# Editing a nanobody against a Cryptosporidium GSKIP domain-containing protein

Target, the GSKIP domain-containing protein from Cryptosporidium: MKELVNIVEVLKTDYTDIVKDVKIIQETHNYINLIAYIKRDDCIEKFVLTLDSRGFKILKGKLDNLEGEIYESIESLLQTITPNNWIKYIEDFLRKIVN

Starting nanobody binder, numbered sequentially along its chain: QVQLVESGGGLVQAGGSLRLSCTASGYTSSIDVMAWYRQAPGKERELVAAILSNGRTLYADSVKGRFTISRDNTKNTVSLQMDSLKPEDTAVYYCNALIFRGPRSGFENFWGQGTQVTVSS

All structures and outcomes here are computed predictions, not measurements.

## CDR1, CDR2 and the target's helical face

Is binding to the target preserved, improved or reduced following V33F and L52F?

Prediction: Reduced. In the parent, the starting design, Val33 rests against target Leu94, and Leu52 against target Ile87 and Glu91. With two bulky rings in their place, the candidate finds no reliable pose.

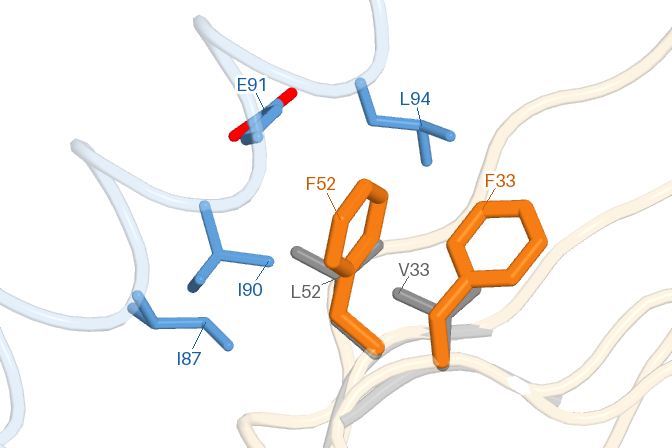
V33F and L52F laid onto the parent's pose near target Ile87, Ile90, Glu91 and Leu94, with old side chains gray, new ones orange and target residues blue. These views use one predicted model apiece and draw its polar contacts as dashes; the text follows the consensus of the predictions, so the two can differ.

What does T57A do to binding?

Prediction: It enhances binding. Neither threonine nor alanine at this CDR2 position keeps contact with the target, but binder Leu52 now reaches target Ile90, suggesting an indirect effect. This candidate becomes the parent.

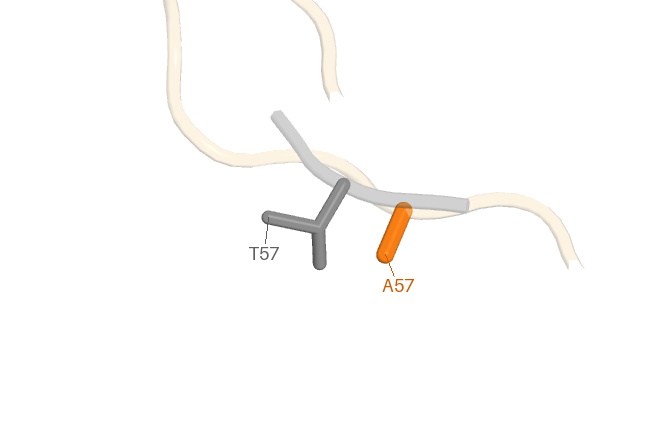
T57A, with no target residue close enough to draw.

Could D32N and R56H cost the binder some of its grip?

Prediction: Yes, the grip loosens. Asp32 gives up its hydrogen bond to target Trp86 and its contact with Ile90. Arg56's salt bridge to target Glu91 goes too, and His56 lies against Ile87 instead. The pose shifts, adding framework hydrogen bonds but separating binder Phe100 from target Ile90. Either edit could be responsible.

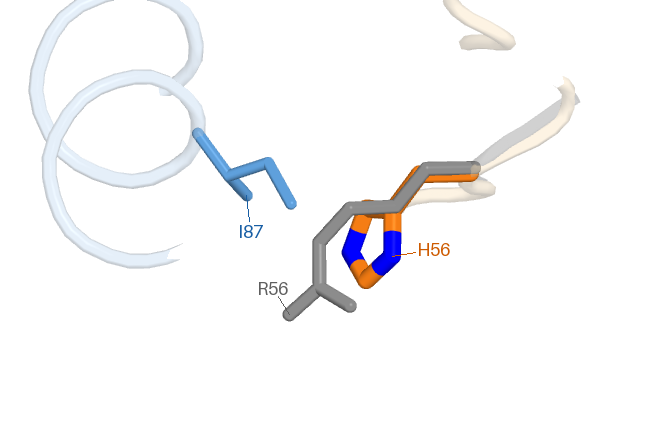
R56H near target Ile87, with the old binder laid onto the new pose.

Do L52F and N109D preserve, improve or reduce binding?

Prediction: They reduce it. Phe52 keeps target Glu91 and gains Leu94, but loses Ile87 and Ile90, perhaps a poor exchange of nonpolar contacts. Binder position 109, in CDR3, has no lasting contact before or after.

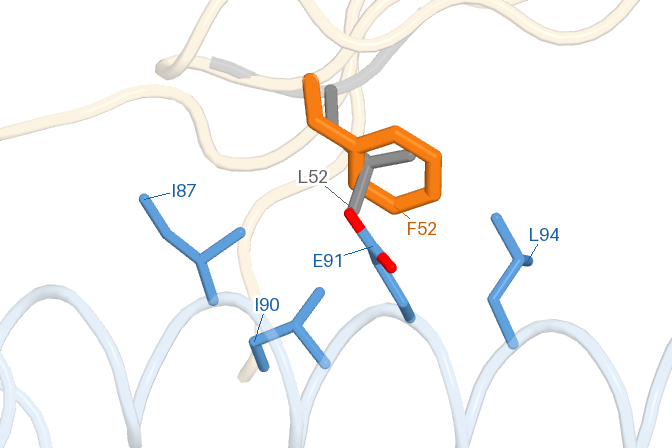
L52F near target Ile87, Ile90, Glu91 and Leu94.

How does V33F alone affect binding?

Prediction: It impairs binding severely. Val33's contact with target Leu94 gives way to an uncertain pose. The larger ring may lack room in this parent.

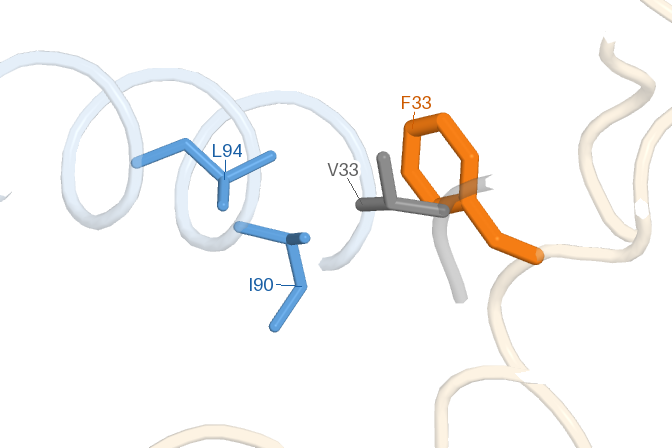
V33F near target Ile90 and Leu94.

Could L52F alone weaken the binder's hold?

Prediction: Yes, greatly. Leu52 fits against target Ile87, Ile90 and Glu91, whereas the candidate has no dependable pose. A rigid ring may be harder to accommodate in these surroundings.

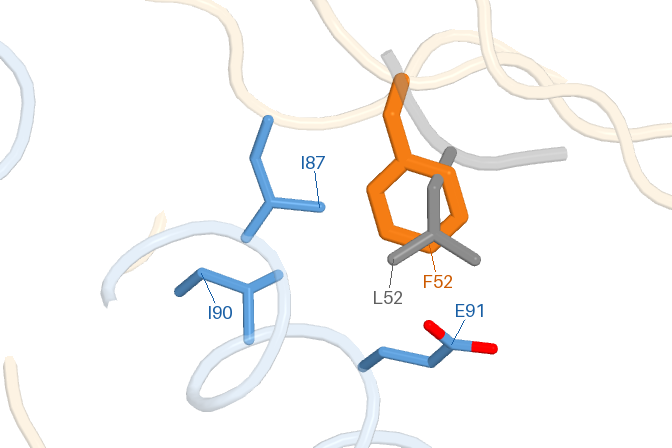
L52F near target Ile87, Ile90 and Glu91.

## The CDR3 loop and CDR2

Is binding preserved, improved or reduced after L52F and S105K?

Prediction: Sharply reduced. Binder Ser105 has no stable contact to lose, and the pose is again unresolved. L52F does this by itself, so little can be inferred about the lysine.

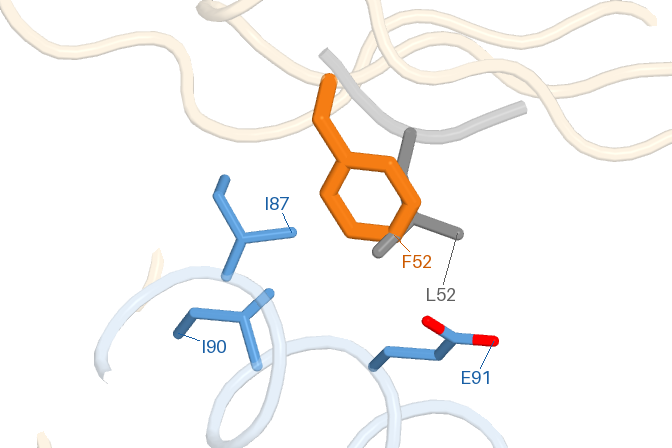
L52F beside target Ile87, Ile90 and Glu91.

What effect does G102S have on binding?

Prediction: It impairs binding badly. Gly102 only grazes target Tyr15 and Glu75, yet serine leaves no reliable pose. CDR3 may need glycine's small size or unusual backbone freedom here.

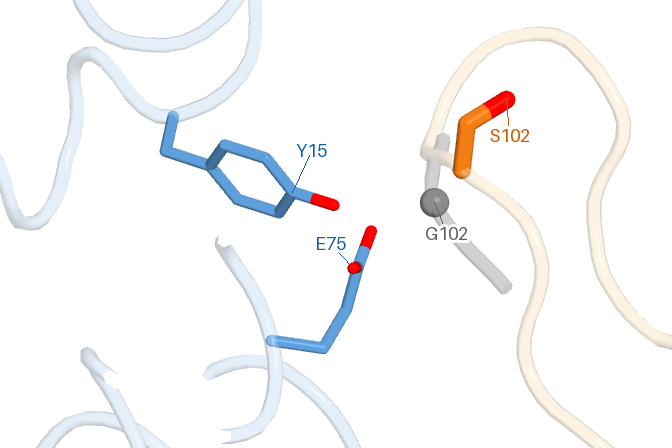
G102S near target Tyr15 and Glu75.

Could L52F with R56H loosen the grip?

Prediction: Yes, considerably. Phe52 trades target Ile87 for Leu94 while keeping Ile90 and Glu91. His56 makes a hydrogen bond to target Glu91 in place of arginine's salt bridge. A shorter, mostly neutral histidine probably suits that acid less well, though its effect is not isolated.

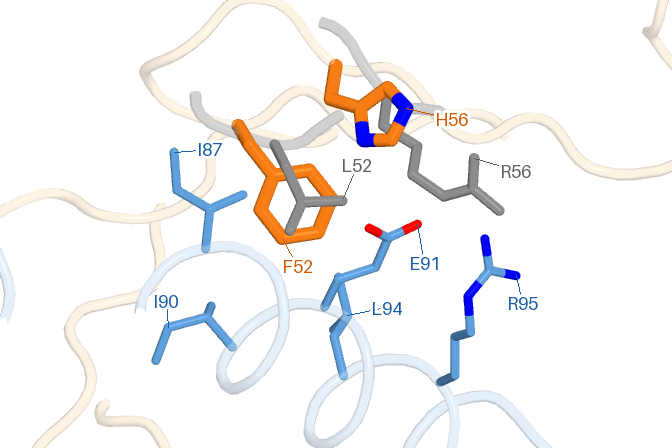
L52F and R56H near target Ile87, Ile90, Glu91, Leu94 and Arg95.

Does F100V preserve, improve or reduce binding?

Prediction: It greatly reduces it. Phe100 nestles among target Tyr15, Trp86, Tyr89, Ile90 and Phe93. Valine is probably too small to fill this largely aromatic patch, and no clear pose emerges.

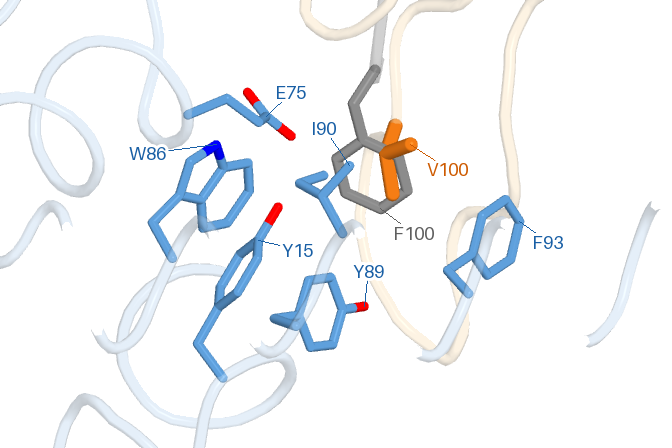
F100V near target Tyr15, Glu75, Trp86, Tyr89, Ile90 and Phe93.

What do L52F and L98A together do to binding?

Prediction: They enhance it. Phe52 leaves target Ile87 and covers Ile90, Glu91 and Leu94, while binder Asp32 slips off Ile90. In CDR3, Leu98 brushes target Leu94, but Ala98 makes no lasting contact. Since L52F alone fares poorly, trimming position 98 may let the ring settle, although L98A is never tried separately. Both edits pass into the new parent.

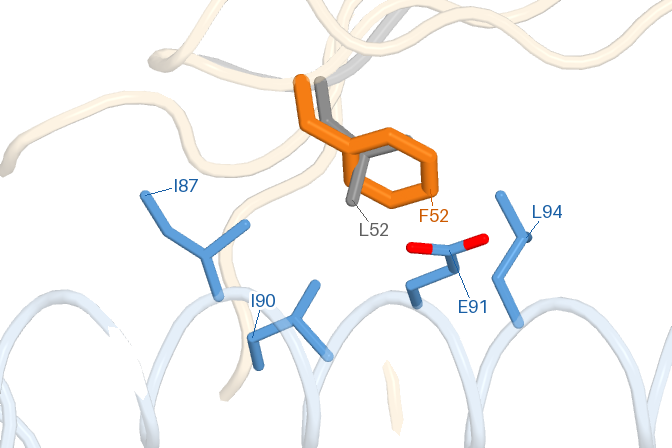
L52F among target Ile87, Ile90, Glu91 and Leu94.

Could P103E cost the binder some grip?

Prediction: Yes, the grip loosens. Pro103 lies against target Asp14 and Tyr15. Glu103 retains these contacts and adds hydrogen bonds to target Asp14, Thr16 and Tyr89, but brings negative charge near Asp14 and Asp17. Binder Arg104 also loses its salt bridge to target Asp14. The charge penalty plausibly outweighs the added bonds.

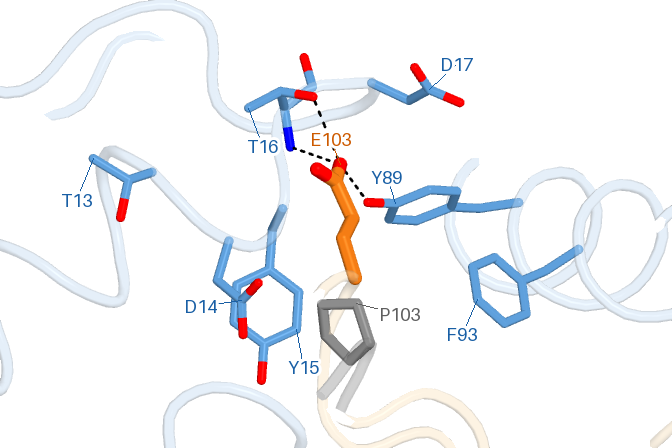
P103E near target Asp14, Tyr15, Thr16, Asp17 and Tyr89.

## CDR1 and CDR3

Is binding preserved, improved or reduced following D32F and G102R?

Prediction: Strongly reduced. Phenylalanine cannot supply Asp32's hydrogen bond to target Trp86, and arginine puts bulk where Gly102 skims target Tyr15 and Glu75. The pose becomes uncertain, and either edit could be the cause.

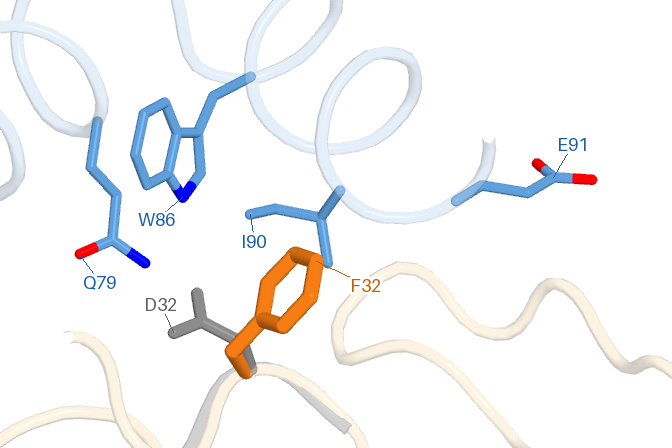
D32F laid onto the parent's pose near target Gln79, Trp86, Ile90 and Glu91.

What does S105K alone do to binding?

Prediction: It leaves binding about the same. Neither serine nor lysine holds a contact with the target, so the added charge apparently finds no partner. The parent is kept.

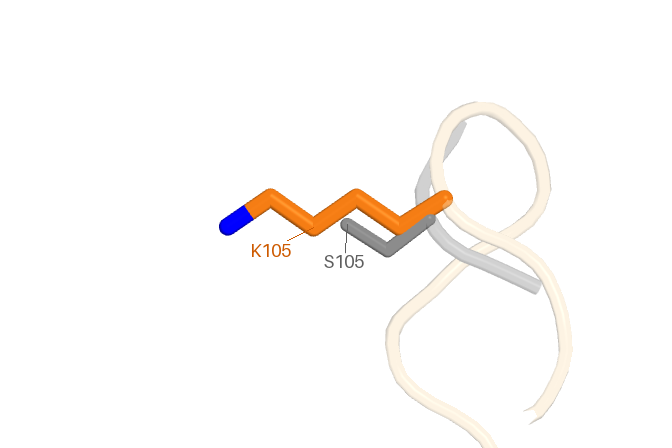
S105K, with no target residue near enough to show.

Could F100P weaken the binder's hold?

Prediction: Yes, drastically. Proline removes the aromatic ring that meets target Tyr15, Trp86, Tyr89, Ile90 and Phe93, and it constrains the backbone. As with valine, no dependable pose remains, suggesting that the ring anchors the loop.

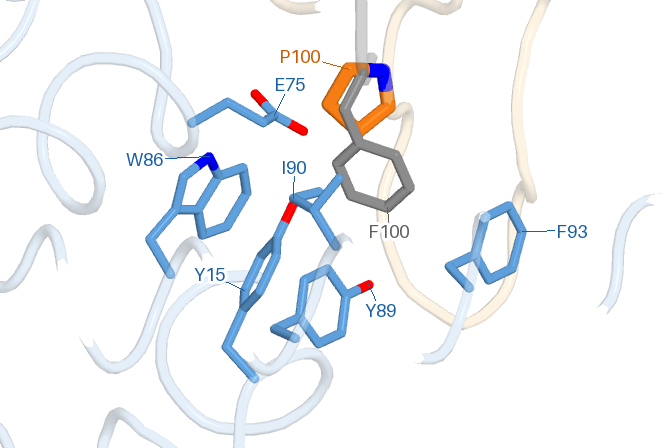
F100P near target Tyr15, Glu75, Trp86, Tyr89, Ile90 and Phe93.

Does V33F preserve, improve or reduce binding in the present parent?

Prediction: It improves it. Val33 now only brushes target Ile90 and Leu94, whereas Phe33 sits against both, and binder Asp32 regains Ile90. The earlier candidates with Phe33, including one with Phe52, all had Leu98, so Ala98 may provide the room it needs. The edit is kept.

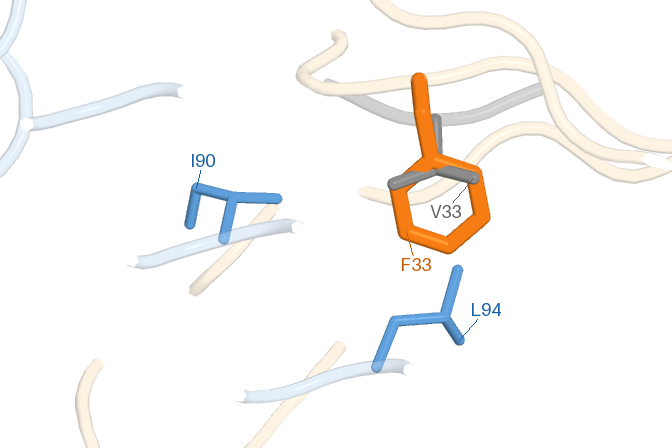
V33F beside target Ile90 and Leu94.

## The whole interface

The best design carries V33F, L52F, T57A and L98A. It has a confidently modelled interface and is predicted to bind far better than the start.

Its sequence: QVQLVESGGGLVQAGGSLRLSCTASGYTSSIDFMAWYRQAPGKERELVAAIFSNGRALYADSVKGRFTISRDNTKNTVSLQMDSLKPEDTAVYYCNAAIFRGPRSGFENFWGQGTQVTVSS

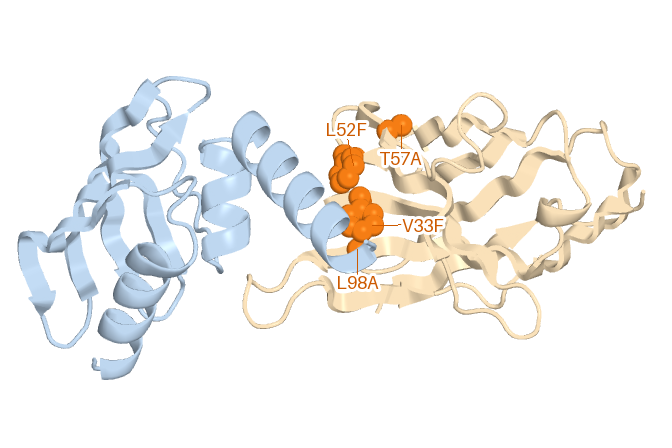
The final complex, with the target pale blue, the binder pale orange and side chains that differ from the start as orange spheres.

What does this target want from a binder?

The predictions favor aromatic cover for its nonpolar helical face. Binder Phe100 fills the patch around target Tyr15, Trp86, Tyr89, Ile90 and Phe93, while the unedited Phe107 spans target Ile90, Phe93, Leu94 and Ile97. Binder Phe33 and Phe52 add cover over target Ile90 and Leu94, but are favored only in designs with the small Ala98. Binder Ala57 appears to help indirectly.

Around this core, the favored designs keep three polar pairings: binder Asp32 with target Trp86, binder Arg56 with target Glu91, and binder Arg104 with target Asp14. They also retain Gly102 and Pro103 in CDR3, where position 105 tolerates lysine.

The predictions argue against shrinking binder Phe100, adding a side chain at 102, placing an acid near target Asp14 and Asp17, or introducing rings at binder positions 33 and 52 while Leu98 remains.